Binding a DUF1659 protein with a minibinder

The surface our binder covers is made of strands, a helix beside them and adjoining loops, and it offers a mix of hydrophobic, polar and positively charged side chains. It belongs to a DUF1659 domain-containing protein from Bacillaceae, and the binder is a helical minibinder of 80 residues. All structures and binding effects here are computed rather than measured, so they may be mistaken.

Target sequence: MAQALWNEASLKLAFLNGMKENGDPNLVIKTFRNLNETATPEQIYAAAQGLASLVTYSLYSVERNDISEIVEVEA

Starting binder: SKRRIIELFVELELLLAGGRGPSAEFNRKSMAPIVNTFPPGDLLDDLIEFGRDMVGVEESPEYRDLVRRVREAIDEVENQ

This is the structural model for those sequences.
């Protein structure tokens, strides 16, 4: 039997730093490691807003990245 | 204690904002969710990098002392 074992999560913040010549946004990415497994979207949003308040760049996006290991369970 | 860790992170946030950021009350409200969302040690390391890369904070003696005090408070909680 296979299952996914949650291993870790991180919070990825993208800040807008102008536009490229082709019209695409120029983004600066900062990642905060080891997001607590129990973090709720409300807590994540509040944390992202707090971090964004320290800079003059506009917050473009907030993403939660989870990594899970796919393993075979012997029972 | 967890309260001391949060208060020290608030002081760090204020230093990163250059003392002219949002009100102290806003900073306290914003920092508690941040401290509760990440392991404090990793948060400190990532916030230091954030301050260097995104804020351009000067690593003054005051800044280094505050970082040391945050680290000590984290170690104290982990040894209880």
């Amino acid at each position: 039997m296979a299952q996914a074992l949650w291993n870790e999560a991180s919070l990825k913040l993208a800040f807008l730093n102008g536009m490229k010549e082709n019209g695409d946004p120029n983004l600066v990415i900062k990642t905060f490691r080891n997001l607590n497994e129990t973090a709720t979207p409300e807590q994540i949003y509040a944390a992202a807003q707090g971090l964004a308040s320290l800079v003059t760049y506009s917050l473009y996006s907030v993403e939660r990245n989870d990594i899970s290991e796919i393993v075979e369970v012997e029972a | 204690s967890k309260r001391r860790i949060i208060e020290l992170f608030v002081e760090l946030e204020l230093l990163l904002a250059g003392g002219r950021g949002p009100s102290a009350e806003f900073n306290r409200k914003s920092m508690a969710p941040i401290v509760n969302t990440f392991p404090p040690g990793d948060l400190l390391d990532d916030l230091i990098e954030f301050g260097r890369d995104m804020v351009g904070v000067e690593e003054s003696p005051e800044y280094r002392d505050l970082v040391r005090r945050v680290r000590e408070a984290i170690d104290e909680v982990e040894n209880q």

The binder's second helix lies along the target helix and the loop before it, while its third helix crosses the strand carrying target K30, F32 and R33. Each round compares a variant with the baseline, the best design so far, and only an improvement is carried forward.

Is the D46Q variant going to bind the target worse? No, it is predicted to bind about equally. In the binder's third helix, D46 rests on target F32 and makes both a salt bridge to target R33 and a hydrogen bond to its backbone. Glutamine gives up the salt bridge but keeps the rest and packs against R33, which suggests the charge is dispensable.

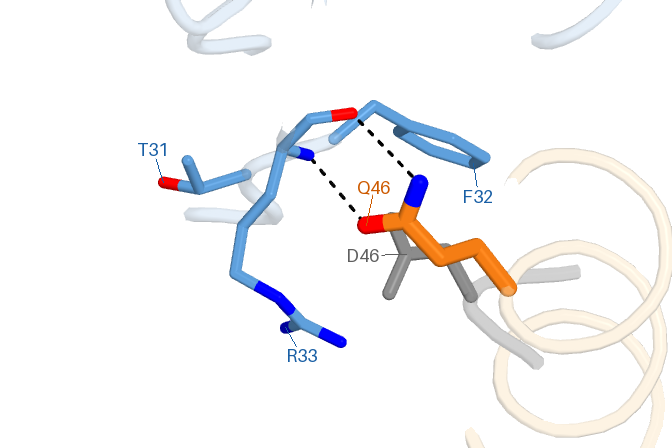
D46Q beside target T31, F32 and R33, with the old side chain gray, the new one orange and target residues blue. Each close-up shows one of several predicted models, with close polar atoms joined by dashes; a bond that most other predictions lack is treated as absent in the text.

Should we expect E49Y+D53H to boost binding? No, expect a decline. Both acids, on the binder's third helix, form salt bridges with target K30. The tyrosine only grazes that lysine, and the histidine finds no lasting partner. Losing the charge pairing is the likely cost, though we cannot divide it between the substitutions.

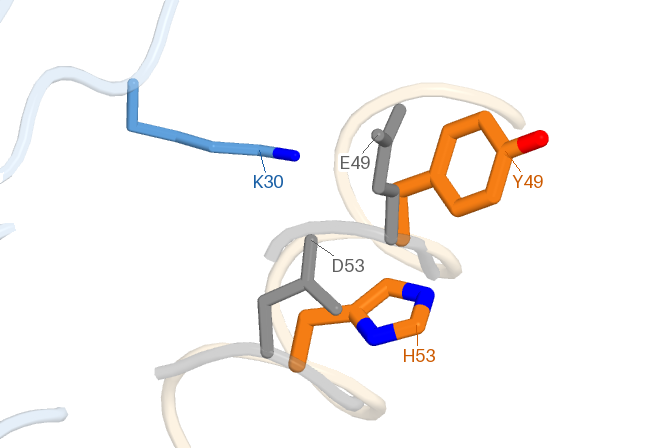
E49Y+D53H beside target K30.

If E13D went into the binder, would the complex be more or less stable? About equally stable, by prediction. E13, on the binder's first helix, just brushes target G50, S53 and L54. The shorter aspartate brushes only L54, so there seems little to lose.

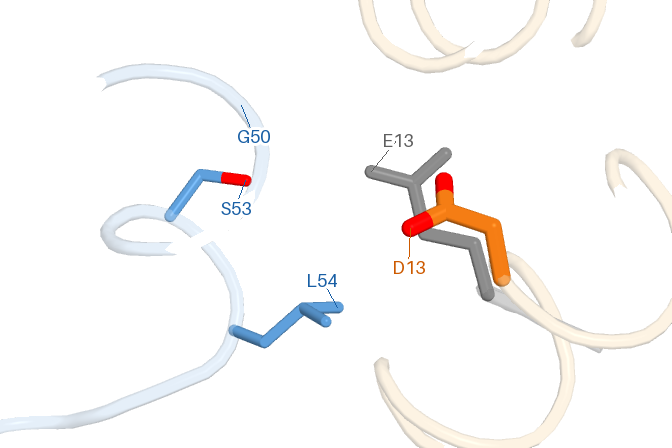
E13D with target G50, S53 and L54.

Is N36L going to weaken binding? No, predicted binding is much the same. Binder N36, in the second helix, has a backbone hydrogen bond with the target's own N36. Leucine preserves it, as we would expect if the binder's side chain plays no part.

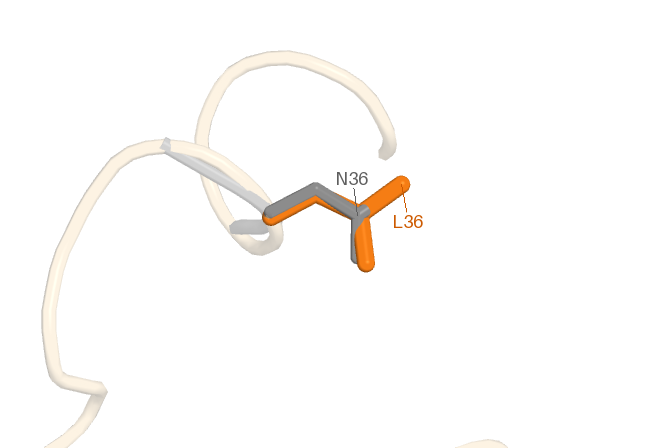
N36L on the binder, with no target residue near enough to draw.

Should we expect a boost from E13R+F50E? No, expect a steep decline. F50, in the binder's third helix, nestles among target F15, K30, F32, L54 and V55, while binder E13 sits at the margin. The variant cannot be placed reliably on the target, so its contacts are unknown. A charge in that greasy pocket is a plausible cause, but this pair cannot prove it.

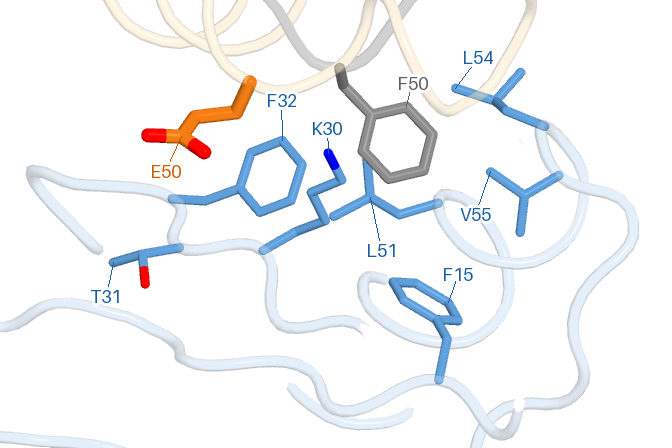
F50E among target F15, K30, T31, F32, L51, L54 and V55.

With N27L, would the complex be more or less stable? More stable, the prediction says, and this variant becomes the baseline. N27 in the binder's second helix has no persistent target contact, whereas leucine lightly touches target G50, S53 and L54. Nearby, binder F26 gains target G50 and binder P33 gains target Q43, though some other packing is lost. Leucine may help the two helices settle together.

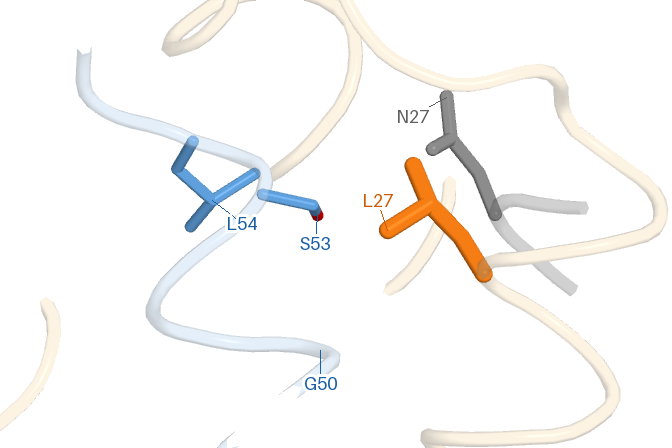
N27L facing target G50, S53 and L54.

Is the F38V+V55F variant going to bind worse? Yes, it is predicted to bind far worse. From a binder loop, F38 reaches target L11, F32, R33, N34 and L35, and valine keeps only L35. In the third helix, the new F55 presses on target L54 and V55, which the old valine only skims. Losing the loop's ring probably outweighs that gain, although neither substitution is tested alone.

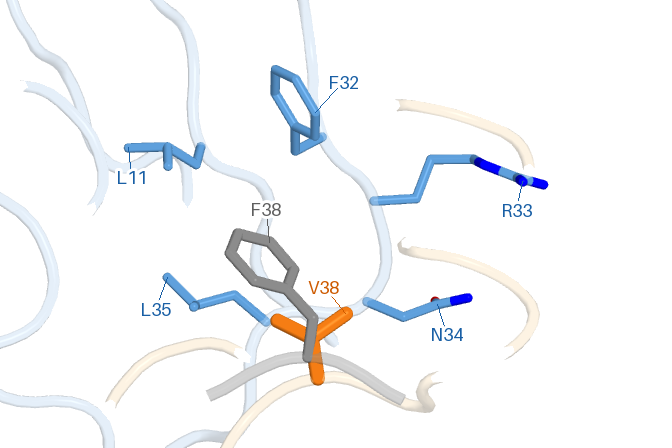
F38V with target L11, F32, R33, N34 and L35.

Should we expect F50H to strengthen binding? No, expect a large drop. Histidine stays against target K30 and F32 and adds a hydrogen bond to the backbone of target T31, but loses phenylalanine's contacts with target F15, L54 and V55. A smaller, more polar ring apparently cannot fill this hydrophobic pocket.

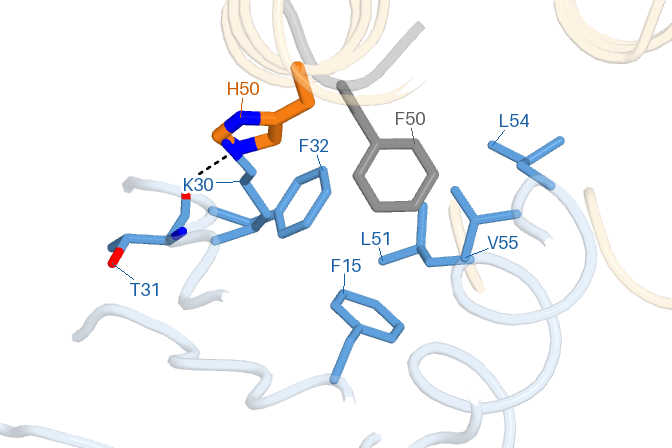
F50H among target F15, K30, T31, F32, L51, L54 and V55.

Would F50Y leave the complex more or less stable? About equally stable, as modelled. Tyrosine keeps all of phenylalanine's partners, and it also packs against target L51 and hydrogen bonds to its backbone. The large ring seems to be what counts, and the new bond may merely repay the cost of burying a hydroxyl.

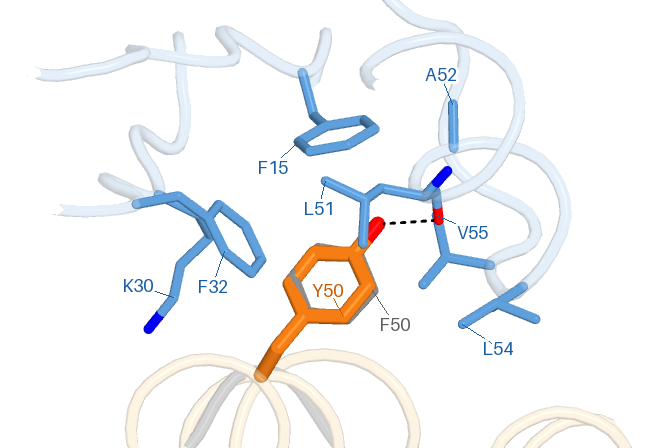
F50Y among target F15, K30, F32, L51, A52, L54 and V55.

Will the E13P variant bind worse? Yes, its predicted binding is weaker. In this baseline, binder E13 rests against target L54, and so does proline, so the contacts do not explain the decline. Proline lacks the backbone NH that a helix uses for hydrogen bonding, and it may distort the first helix.

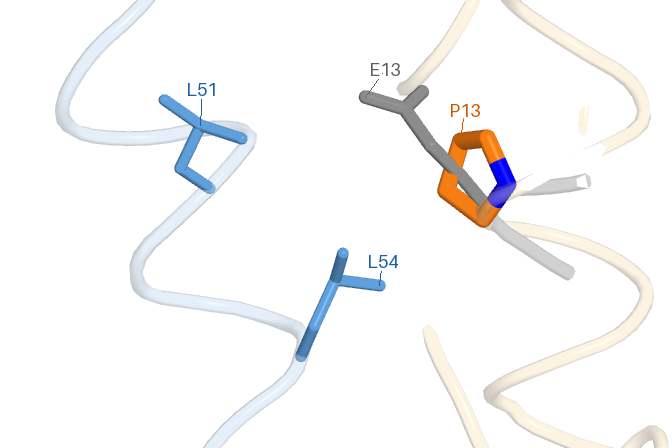
E13P near target L51 and L54.

Should we expect P39Q to improve binding? No, expect it to fall. P39, in the binder loop next to F38, lies against target N34, and glutamine does too. Only the contact between binder T37 and target Q43 disappears. That explains little, but proline's rigidity may help hold this loop in shape.

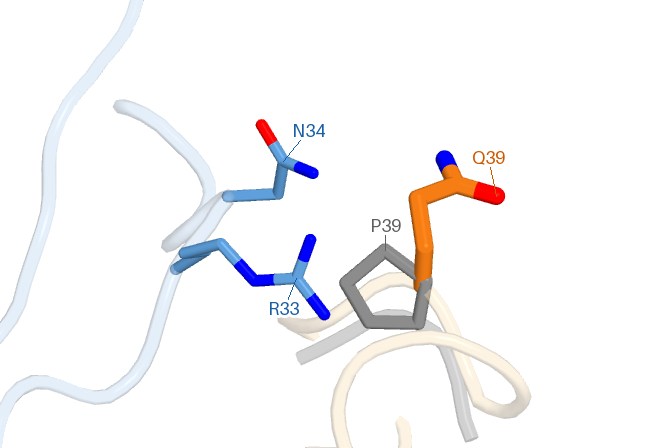
P39Q beside target R33 and N34.

If D46S went in, would the complex gain or lose stability? It is predicted to lose stability. Serine still meets target F32 but makes neither the salt bridge nor the backbone hydrogen bond with target R33, and binder E49 loses its bridge to target K30. Since glutamine is tolerated here, reaching the R33 backbone probably matters more than carrying a charge.

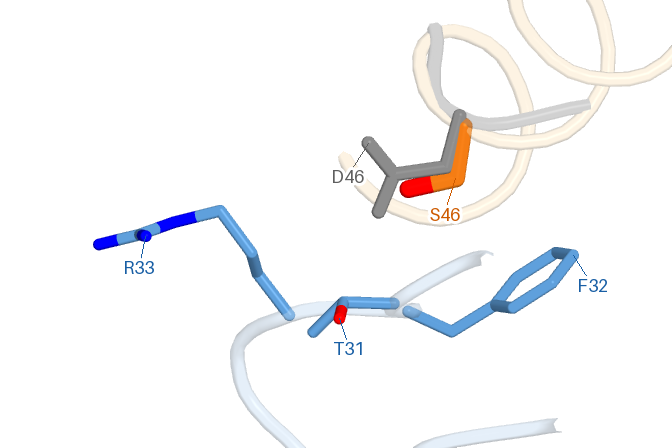
D46S beside target T31, F32 and R33.

Is the L43F variant going to bind worse? No, it is predicted to bind better, and L43F joins N27L in the baseline. Leucine at this third-helix position touches only target F32, while phenylalanine also reaches target L51. The larger ring spans the target's strand and helix, plausibly filling hydrophobic space between them.

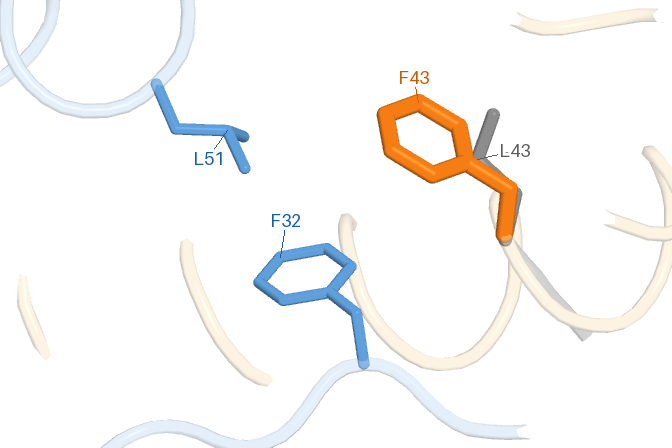
L43F with target F32 and L51.

Should we expect L27F to boost binding? No, a decline is predicted. The ring packs against target L54, replacing leucine's light touch across target G50, S53 and L54. Meanwhile binder E13 loses target L54, and binder F26 loses target Q49. The extra bulk may push its neighbours out of place.

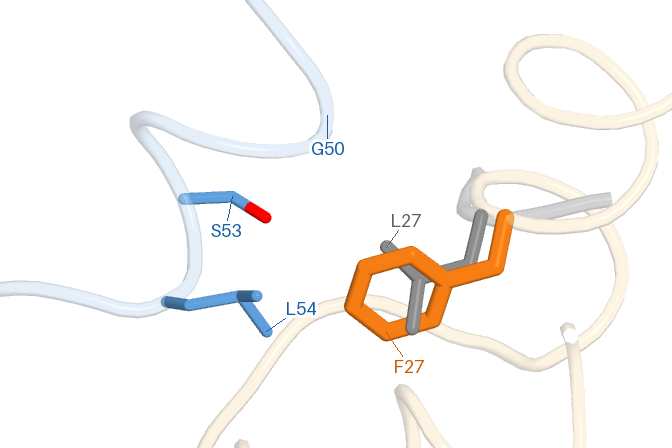
L27F facing target G50, S53 and L54.

With F50E alone, would the complex be more or less stable? Far less stable, by prediction. Binder F50 now contacts target F15, K30, F32, L51, L54 and V55, and with glutamate no dependable bound arrangement emerges. This substitution is damaging without E13R, presumably because it trades a buried ring for a charge that prefers water.

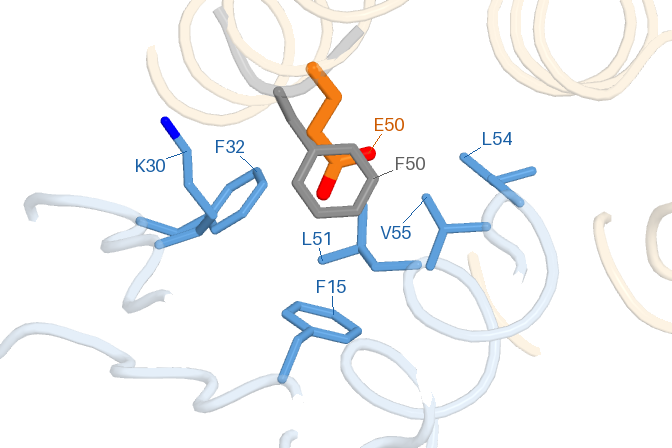
F50E laid onto the baseline's pose, with target F15, K30, F32, L51, L54 and V55.

Is E13A going to weaken binding? No, computed binding is about equal. Alanine meets target L54 just as glutamate does. Together with E13D, this suggests that the position needs neither length nor charge, and that proline's penalty arises in the backbone.

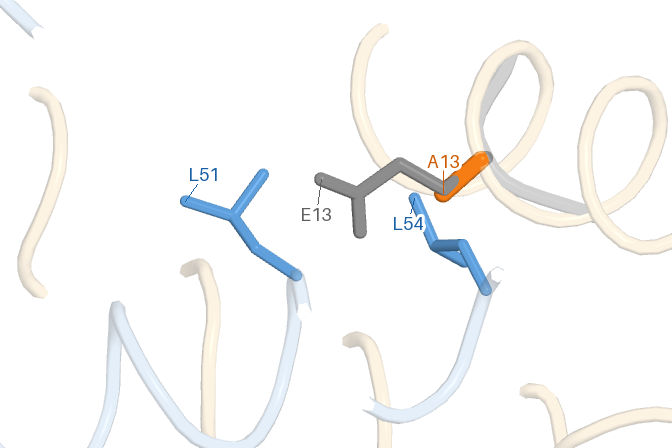
E13A near target L51 and L54.

Should we expect a gain from T37I+P40A? No, expect no change. At the end of the binder's second helix, isoleucine keeps threonine's backbone hydrogen bond to target N36 and adds packing against target L35, A39, Q43 and I44, while binder N36 loses its hydrogen bond. Position 40, starting the third helix, has no stable target contact either way. Added packing does not guarantee a better design.

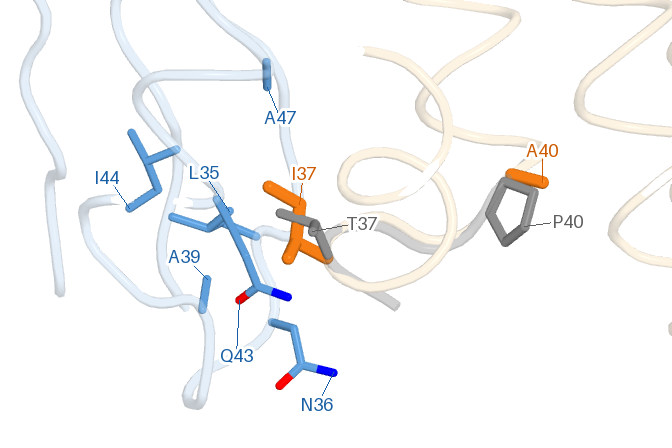
T37I+P40A with target L35, N36, A39, Q43, I44 and A47.

Would E49M make the complex more or less stable? About equally stable, as modelled. In this baseline, binder E49 only grazes target K30, and methionine does likewise. Binder D53 remains available to pair with the lysine, which may be why this acid can be spared.

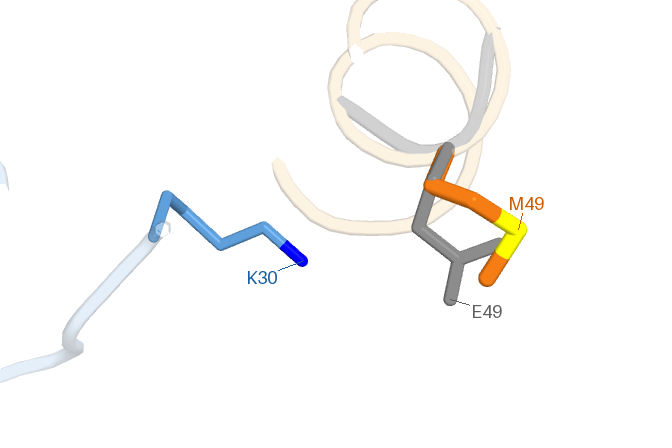
E49M beside target K30.

Is the P33I+T37I variant going to bind worse? No, it is predicted to bind better, and both second-helix substitutions enter the baseline. Binder I33 touches target Q43, as proline does. Binder I37 keeps the backbone bond to target N36 and adds packing against target L35, A39 and Q43. Removing a proline may relax the helix, but neither substitution is tested alone, and P40A could be masking a benefit of T37I in the earlier round.

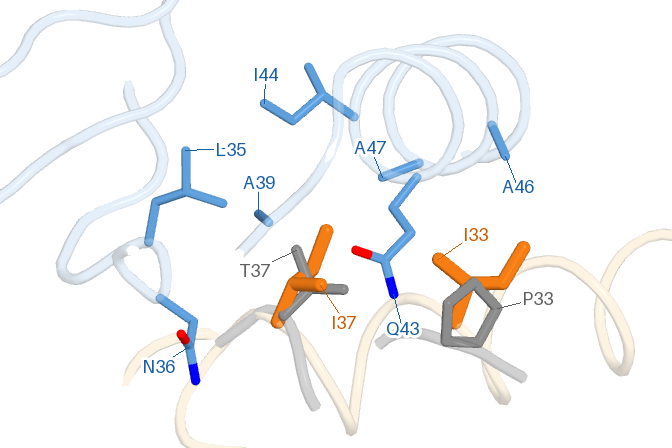
P33I+T37I with target L35, N36, A39, Q43, I44, A46 and A47.

The best design of the series is therefore N27L+P33I+T37I+L43F. It is predicted to bind far better than the start, and its interface is modelled with confidence.

Final binder: SKRRIIELFVELELLLAGGRGPSAEFLRKSMAIIVNIFPPGDFLDDLIEFGRDMVGVEESPEYRDLVRRVREAIDEVENQ

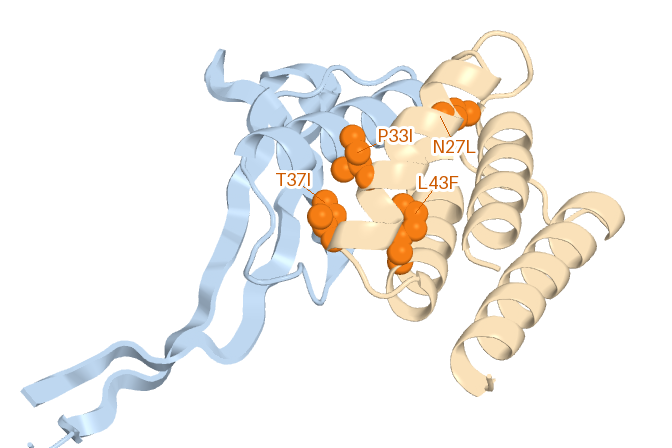
The final complex, with the target pale blue, the binder pale orange and side chains that differ from the start as orange spheres.

So what does this target want from a binder? The predictions favor large aromatic side chains around target F32: phenylalanine or tyrosine at binder position 50, phenylalanine at 43 to reach target L51, and probably phenylalanine at 38. Along the target helix they favor medium-sized hydrophobic residues, with leucine at binder position 27 and isoleucines, taken together, at 33 and 37.

At the polar edge, they favor aspartate or glutamine at binder position 46 to reach the backbone of target R33, and apparently at least one acid facing target K30. Proline is preferred at binder loop position 39, while binder positions 13, 36 and 49 allow some freedom. The binder substitutions they disfavor are a charge or a small polar ring at 50, serine at 46, a bulky ring at 27, proline within the first helix at 13, and the joint loss of the acids at 49 and 53.